Side-chain changes in a nanobody against a Weissella ArsR-type protein

The starting design was a 121-residue nanobody modelled against an HTH arsR-type domain-containing protein from Weissella. All structures and binding effects described here were computed, and none were measured.

Target sequence: MGDKMAQEQALLQAVAGFYKVLGNESRLAILHYMVMHPGPVYVSELVAQTGIAQPTVSKHLAILYQNHVVTRETSGNRVYYEIYDQHLKQTLEATFTHLEHMDISN

Starting nanobody: EVQLVESGGGLVQAGGSLRLSCAASGFTTIPDVMDWYRQAPGKQRVVVASILSQGTMLYSNSVKGRFTISRDNAKNTVYLQMNSLKPEDTAVYYCAAYVNDTSLGDMFYYWGQGTQVTVSS

Predicted complex (target, then binder):
Amino acid sequence: MGDKMAQEQALLQAVAGFYKVLGNESRLAILHYMVMHPGPVYVSELVAQTGIAQPTVSKHLAILYQNHVVTRETSGNRVYYEIYDQHLKQTLEATFTHLEHMDISN
Amino acid sequence: EVQLVESGGGLVQAGGSLRLSCAASGFTTIPDVMDWYRQAPGKQRVVVASILSQGTMLYSNSVKGRFTISRDNAKNTVYLQMNSLKPEDTAVYYCAAYVNDTSLGDMFYYWGQGTQVTVSS
Repeated sequence: MGDKMAQEQALLQAVAGFYKVLGNESRLAILHYMVMHPGPVYVSELVAQTGIAQPTVSKHLAILYQNHVVTRETSGNRVYYEIYDQHLKQTLEATFTHLEHMDISN
Repeated sequence: EVQLVESGGGLVQAGGSLRLSCAASGFTTIPDVMDWYRQAPGKQRVVVASILSQGTMLYSNSVKGRFTISRDNAKNTVYLQMNSLKPEDTAVYYCAAYVNDTSLGDMFYYWGQGTQVTVSS
């Protein structure tokens, strides 16, 4: 048991926790829209485009923000969201693209 | 007019406790999210706890197990109970509200003025 093994275990725990945050269909619907529409995204836009009710969109965005999946910014007092960074955006894009090429049962 | 007023800050020794209050007024609907943020000297303002309109509570890893957020809807007040305080908890604490402005049709974020918490060793 060494420092390398302890560091790897801590990383695996962090990555597992991160994927648990992503493992929600409504949160993934929100993230999918954000990946496909770069730039600032507002709650009213997400409600209109995903069909998810506003309090539920707000709940999932709060979870995503707290877990560093999205940033929460303001213009004046109006709130908008973006994917946290470019590495995460690329990871999400790759995930959605990968599964589009697979035979997924509906 | 929307107002958030924090209180309950002060100087406390490490291991001690404080309870912060955030009195909210001027909201036409219950906020979707009420947050506590903190900003340590020279650092960015970061969220430490959130309470959602449906009762869900979220905590940053740095305060989980030590801090408890709660809401008294009758008083329109949100609390942050801070136990087992550490010098690293020294910061200005801000209450913030994430609320639907129905006249504007979108979500808006409002801030209090902040209350100082100082934890001495």

Residues are numbered sequentially along each chain, without an antibody numbering scheme. The binder's third hypervariable loop, CDR3, lay along a target strand, where its Met107 and Tyr109 made backbone hydrogen bonds with target Val79 and Asn77. In the same loop, Asp106 reached target Ser44 and Arg78, and Asn100 met target Gln54. Elsewhere, binder Asp35 and Tyr37 engaged target Arg72, while binder Asp32, Tyr37, Val47, Leu52 and Leu58 covered the target's helical surface from Ser58 to Gln66.

Each mutant was built on the best design so far, called the reference, and compared with it.

Mutant 1. Three CDR3 mutations came together: aspartate 106 to threonine, methionine 107 to glutamine and phenylalanine 108 to tryptophan. On the target, the aspartate had bonded to Ser44 and Arg78, the methionine had rested against Val43 and Gln54, and the phenylalanine against Asn77 and Arg78. In this mutant, the binder's predicted hold was weaker. It could not be placed reliably on the target, and the loss could not be assigned to any one mutation.

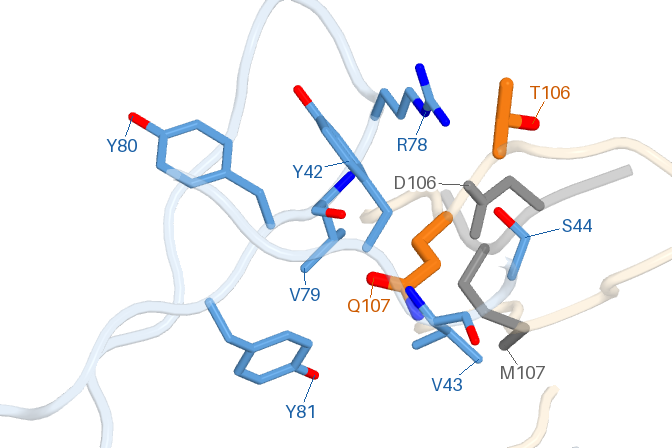
Methionine 107 to glutamine and aspartate 106 to threonine, overlaid on the reference pose near target Val43, Ser44 and Arg78, with old side chains gray, new ones orange and target residues blue. Dashes in these pictures mark polar contacts in a single prediction; the text goes by what most predictions agree on, which may be fewer bonds.

Mutant 2. Phenylalanine 108 to serine removed the ring that lay against target Asn77 and Arg78. Predicted binding was worse than that of the reference. The binder's position was uncertain, but a small polar serine probably could not cover the surface that the ring had.

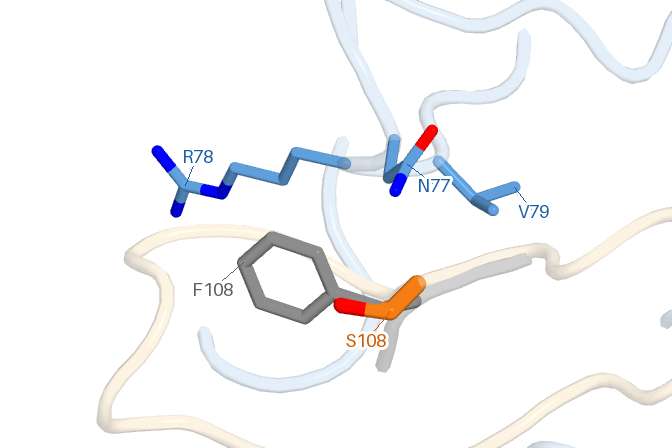
Phenylalanine 108 to serine, overlaid on the reference pose beside target Asn77, Arg78 and Val79.

Mutant 3. Tyrosine 110 to leucine changed another aromatic residue that leaned on target Asn77. Under this mutation, the interface was expected to weaken. No dependable arrangement emerged, though a flat ring may suit the asparagine's planar amide better than a branched side chain does.

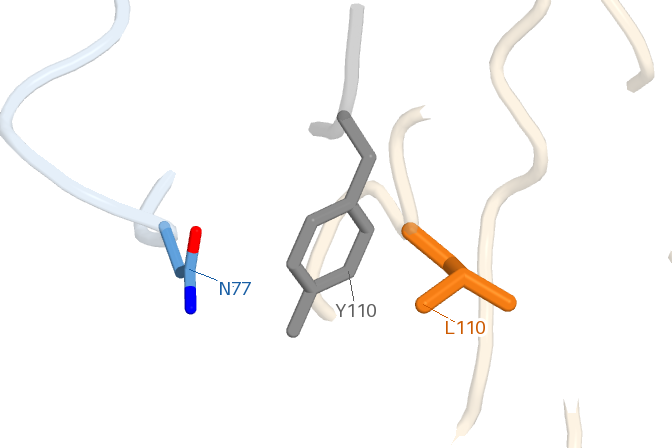
Tyrosine 110 to leucine, next to target Asn77.

Mutant 4. Aspartate 106 to tyrosine replaced a residue that formed a salt bridge with target Arg78 and hydrogen bonds with the side chain and backbone of target Ser44. Carrying tyrosine, the binder was predicted to bind worse than the reference. Its contacts were unresolved, but a bulky neutral ring presumably could not reproduce the bonds of a compact carboxylate.

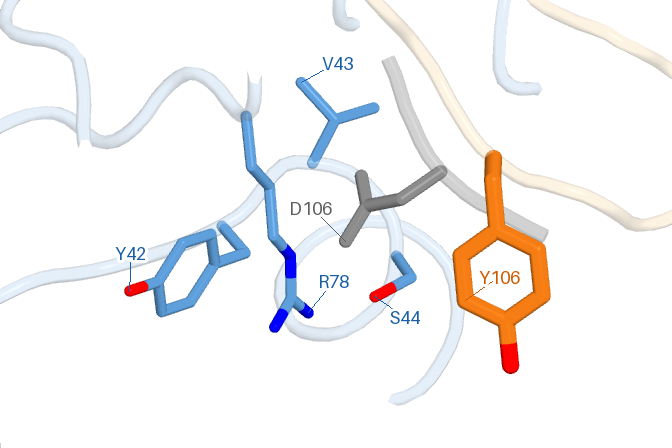
Aspartate 106 to tyrosine, overlaid on the reference pose near target Ser44 and Arg78.

Mutant 5. This combined serine 50 to glycine, aspartate 106 to isoleucine and tyrosine 109 to asparagine. The serine, in CDR2, had only grazed target Gln66, while the aspartate had held target Ser44 and Arg78. The tyrosine had hydrogen-bonded to target Arg72 and lain against it and Val79. Together, the mutations presumably made the binder inferior to the reference. No trustworthy complex was obtained. Losing the aspartate was a plausible cause, although the other mutations may have contributed.

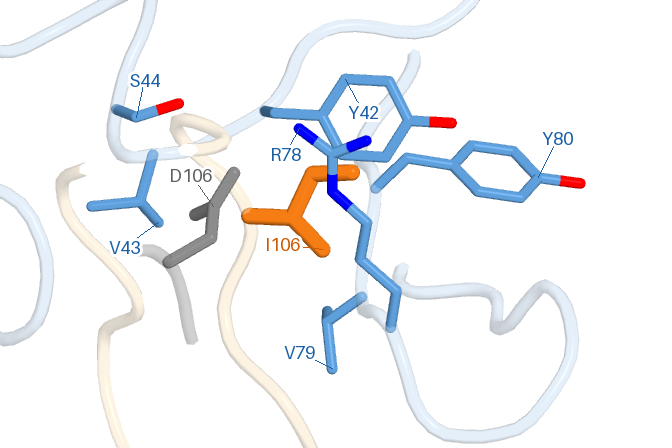
Aspartate 106 to isoleucine, overlaid on the reference pose near target Val43, Ser44 and Arg78.

Mutant 6. Tyrosine 109 to glutamine, made alone, took away the ring that touched target Arg72 and Val79. The binder's modelled hold was stronger, and this mutant became the reference. Gln109 kept the backbone hydrogen bond with target Asn77, gave up the ring's contacts and settled against target Thr74. A slimmer, more flexible side chain may have fitted these strands well enough to outweigh the lost hydrogen bond to Arg72.

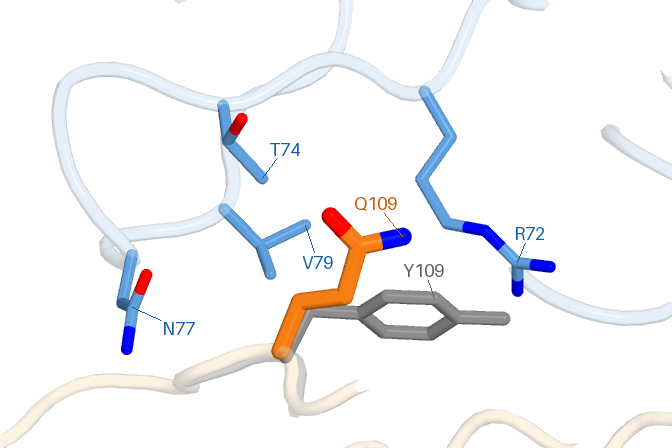
Tyrosine 109 to glutamine, among target Arg72, Thr74, Asn77 and Val79.

Mutant 7. Aspartate 106 to threonine was now made by itself. In the new reference, the aspartate touched target Tyr42 and bonded to the backbone of target Val43, as well as to Ser44 and Arg78. Computed binding was far worse than that of the reference. The mutant had no well-defined placement, and threonine's neutral hydroxyl was probably a poor substitute for a charged group that accepted several hydrogen bonds.

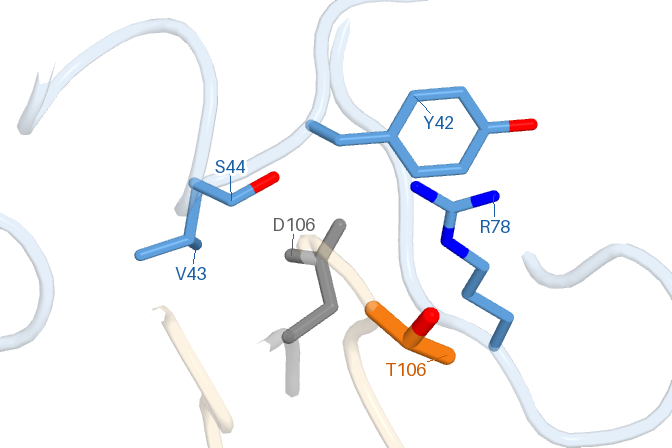
Aspartate 106 to threonine, overlaid on the reference pose by target Tyr42, Val43, Ser44 and Arg78.

Mutant 8. Aspartate 106 to serine put a smaller side chain into the same site between target Val43, Ser44 and Arg78. The interface was predicted to become far weaker. Again the contacts could not be read with confidence. Since serine is unlikely to crowd the site, the result pointed to the missing carboxylate.

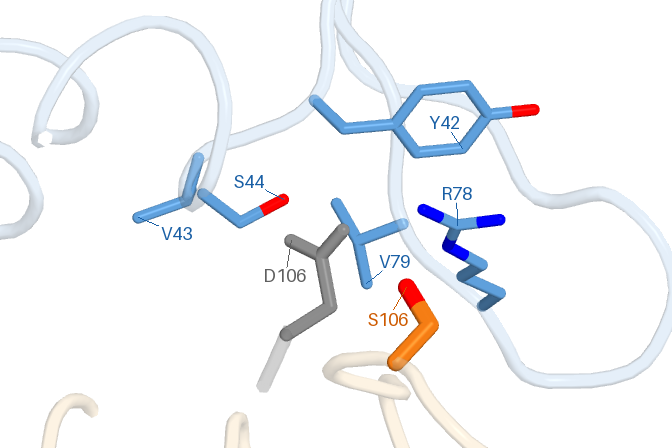
Aspartate 106 to serine, overlaid on the reference pose by target Val43, Ser44 and Arg78.

Mutant 9. Asparagine 100 to tryptophan enlarged a CDR3 residue that had touched and hydrogen-bonded to target Gln54. Carrying tryptophan, the binder was predicted to bind far better, and it became the reference. Trp100 lost the hydrogen bond but spread across target Val43, Ser44 and Gln54. The backbone of binder Gln109 also gained a hydrogen bond to target Asn77, while binder Val47 lost contact with target Gln66. The broad indole ring likely helped by burying helical surface that asparagine could not reach.

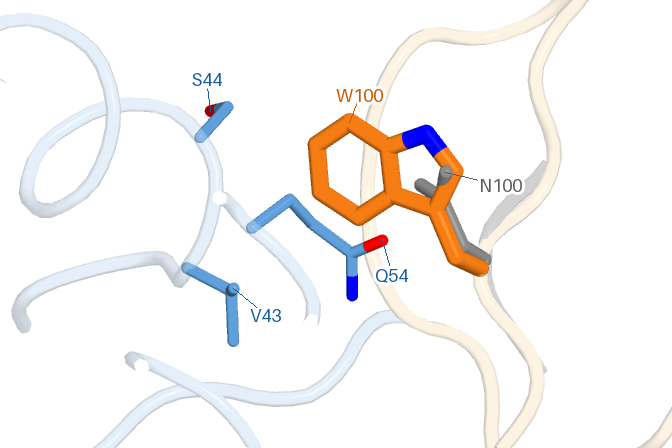
Asparagine 100 to tryptophan, with target Val43, Ser44 and Gln54.

Mutant 10. Methionine 57 to leucine altered a CDR2 residue with no lasting target contact. In predicted binding, it left the binder on par with the reference, and it was not kept. Leucine made no steady contact either, which probably explained the indifference. A new contact between binder Gln54 and target Lys59 brought no evident benefit.

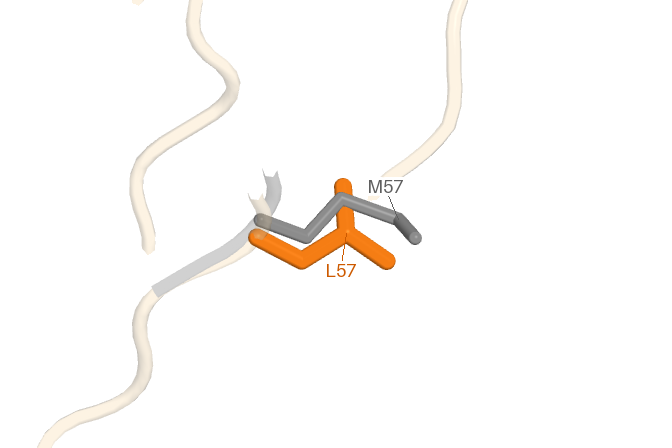
Methionine 57 to leucine, with no target residue near enough to draw.

Mutant 11. Glutamine 109 to glutamate added a negative charge to the residue that rested on target Thr74 and bonded through its backbone to target Asn77. The computed hold was essentially unchanged, so glutamine stayed. Glutamate made the same contacts, and binder Val47 regained its touch on target Gln66. The similar shape apparently sufficed, and the charge found no salt-bridge partner.

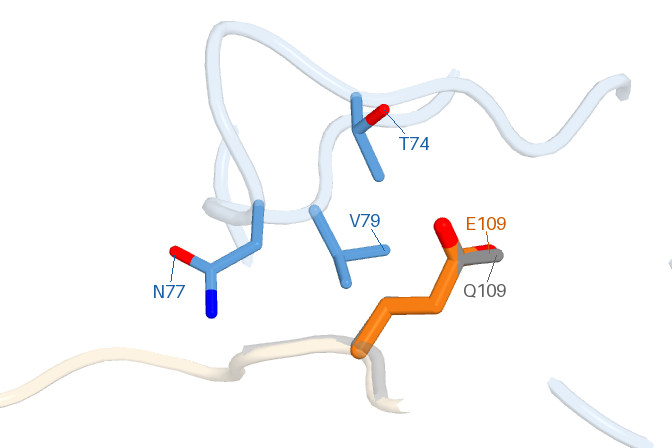
Glutamine 109 to glutamate, with target Thr74, Asn77 and Val79.

Mutant 12. Tryptophan 100 to arginine exchanged the ring covering target Val43, Ser44 and Gln54 for a long, positively charged side chain. Modelled binding was far worse than that of the reference. Arginine touched and hydrogen-bonded to target Gln54 but left Val43 and Ser44. Binder Asp106 and Met107 also lost their packing against target Arg78 and Val79, and binder Gln109 lost its added hydrogen bond. Size alone was evidently insufficient, suggesting that this patch preferred a broad, largely nonpolar face.

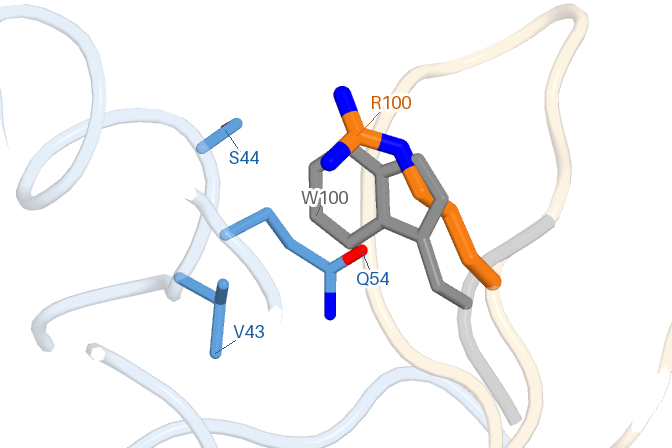
Tryptophan 100 to arginine, with target Val43, Ser44 and Gln54.

Mutant 13. Glutamine 109 to lysine placed a positive charge at the position touching target Thr74 and Asn77. Under this mutation, the interface was expected to become far weaker. Lysine kept the Thr74 contact and the backbone pairing but lacked the added bond to Asn77, and binder Tyr37 lost its hydrogen bond to target Tyr65. These changes seemed modest for so large a drop, and repulsion from nearby target Arg72 may have contributed.

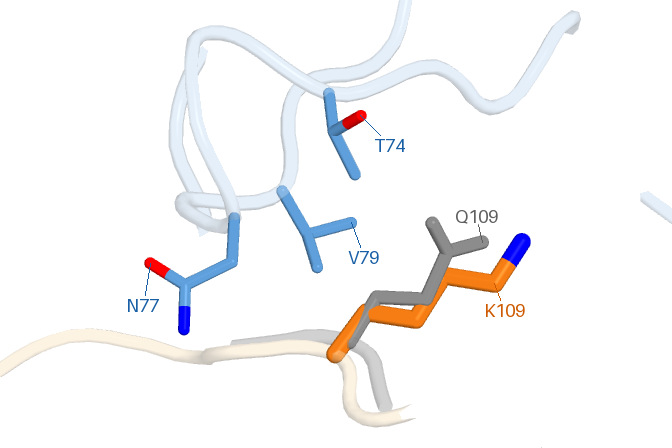
Glutamine 109 to lysine, with target Thr74, Asn77 and Val79.

Mutant 14. Aspartate 106 to arginine reversed the charge of the residue bonded to target Val43, Ser44 and Arg78. Carrying arginine, the binder was predicted to bind far worse than the reference. No reliable binding geometry was found. The mutation probably broke the hydrogen-bond network and set a positive charge against target Arg78.

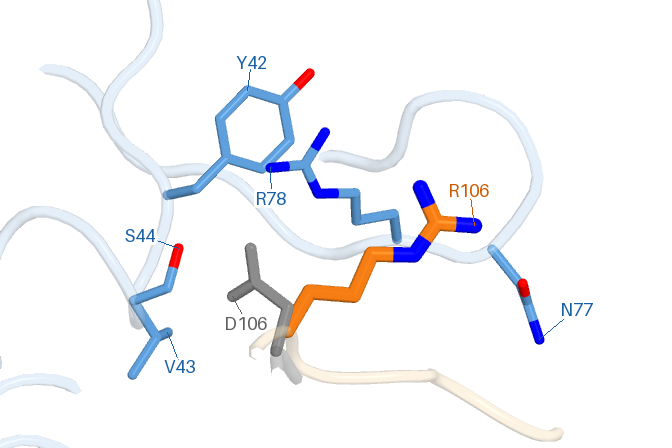
Aspartate 106 to arginine, overlaid on the reference pose near target Ser44, Asn77 and Arg78.

Mutant 15. Each binder loop received a mutation: threonine 29 to valine, glutamine 54 to aspartate and tyrosine 98 to leucine. In the reference, the threonine had no regular target contact, the glutamine hydrogen-bonded to the backbone of target Pro55, and the tyrosine bonded to target Arg72 and lay against it and Val79. The combination was predicted to make the binder superior, and all three were carried forward. Binder Asp54 formed a salt bridge with target Lys59, Leu98 rested on target Arg72, and Val29 stayed out of the interface. Binder Gln109 lost its added bond to target Asn77. The salt bridge was a plausible source of the gain, but none of these mutations was tested alone.

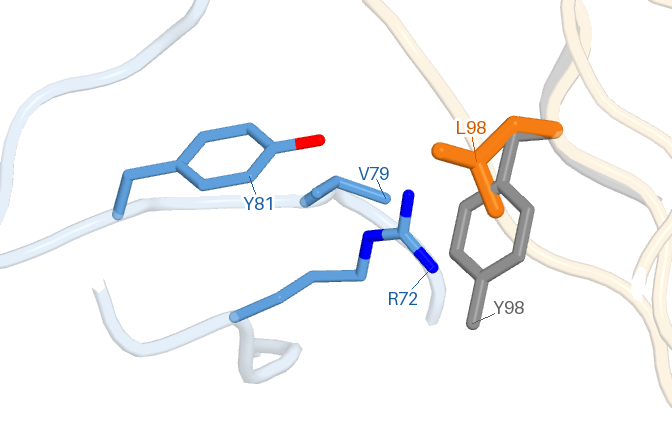
Tyrosine 98 to leucine, with target Arg72, Val79 and Tyr81.

Mutant 16. Tryptophan 100 to asparagine put the starting residue back in place of the ring on target Val43, Ser44 and Gln54. The binder's predicted hold was weaker. Asparagine recovered its hydrogen bond but reached only target Gln54. Nearby, binder Leu98 replaced Met107 in packing against target Val79, and binder Asp106 touched target Tyr42. These shifts apparently did not make up for the ring's coverage.

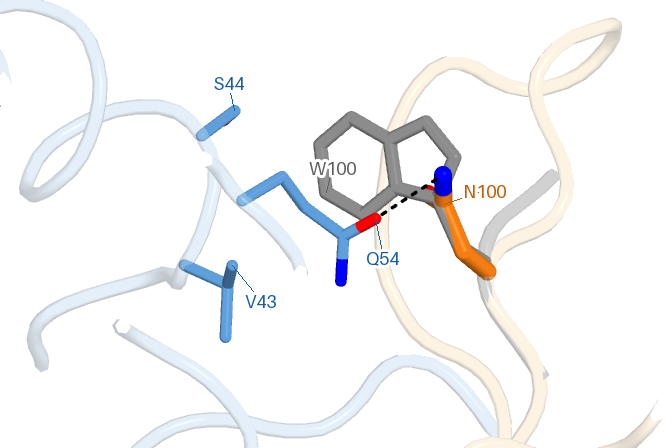
Tryptophan 100 to asparagine, with target Val43, Ser44 and Gln54.

Mutant 17. Glutamine 109 to methionine put a nonpolar side chain of similar length at the contact with target Thr74 and Asn77. Computed binding was on par with that of the reference, and glutamine was retained. Methionine preserved both the packing and the backbone pairing, suggesting that glutamine's amide was dispensable.

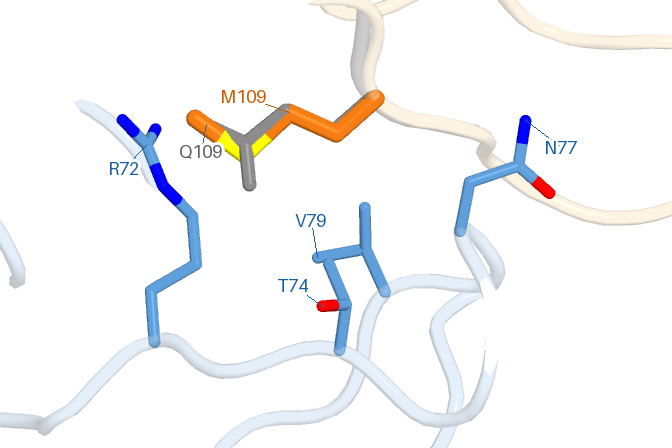
Glutamine 109 to methionine, with target Arg72, Thr74, Asn77 and Val79.

The best design overall was mutant 15, which was predicted to bind far better than the start. It carried threonine 29 to valine, glutamine 54 to aspartate, tyrosine 98 to leucine, asparagine 100 to tryptophan and tyrosine 109 to glutamine.

Final nanobody: EVQLVESGGGLVQAGGSLRLSCAASGFTVIPDVMDWYRQAPGKQRVVVASILSDGTMLYSNSVKGRFTISRDNAKNTVYLQMNSLKPEDTAVYYCAALVWDTSLGDMFQYWGQGTQVTVSS

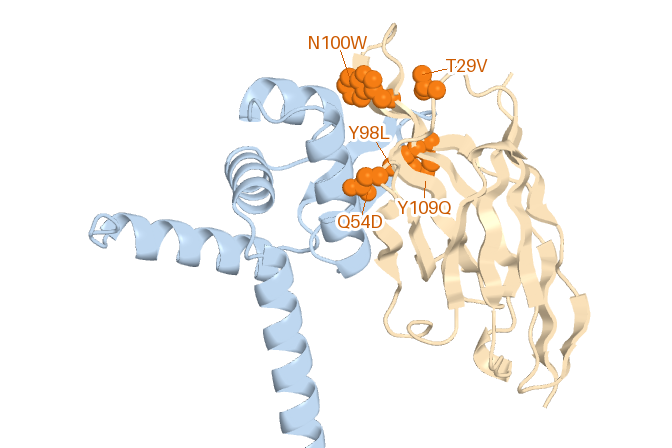
The final complex, with the target pale blue, the binder pale orange and the side chains that differ from the start as orange spheres.

For this target, the predictions favored a CDR3 with aspartate at 106, bonded to target Val43, Ser44 and Arg78, and a broad aromatic side chain, tryptophan, at 100. Binder positions 107 and 109 paired their backbones with target Val79 and Asn77. Position 109 did best with a flexible side chain without positive charge, whether glutamine, glutamate or methionine. The aromatic residues at 108 and 110 appeared worth keeping, although they were tested only in the starting design and Tyr110 was not among the final contacts.

Binder Asp54, opposite target Lys59, was favored as part of a set with Val29 and Leu98. The binder's polar contacts from Asp32, Asp35 and Tyr37 and its nonpolar packing from Val47, Leu52 and Leu58 were present in both the starting and final designs, but were never varied. The predictions argued most strongly against replacing Asp106, giving up the ring at 100 or putting lysine at 109.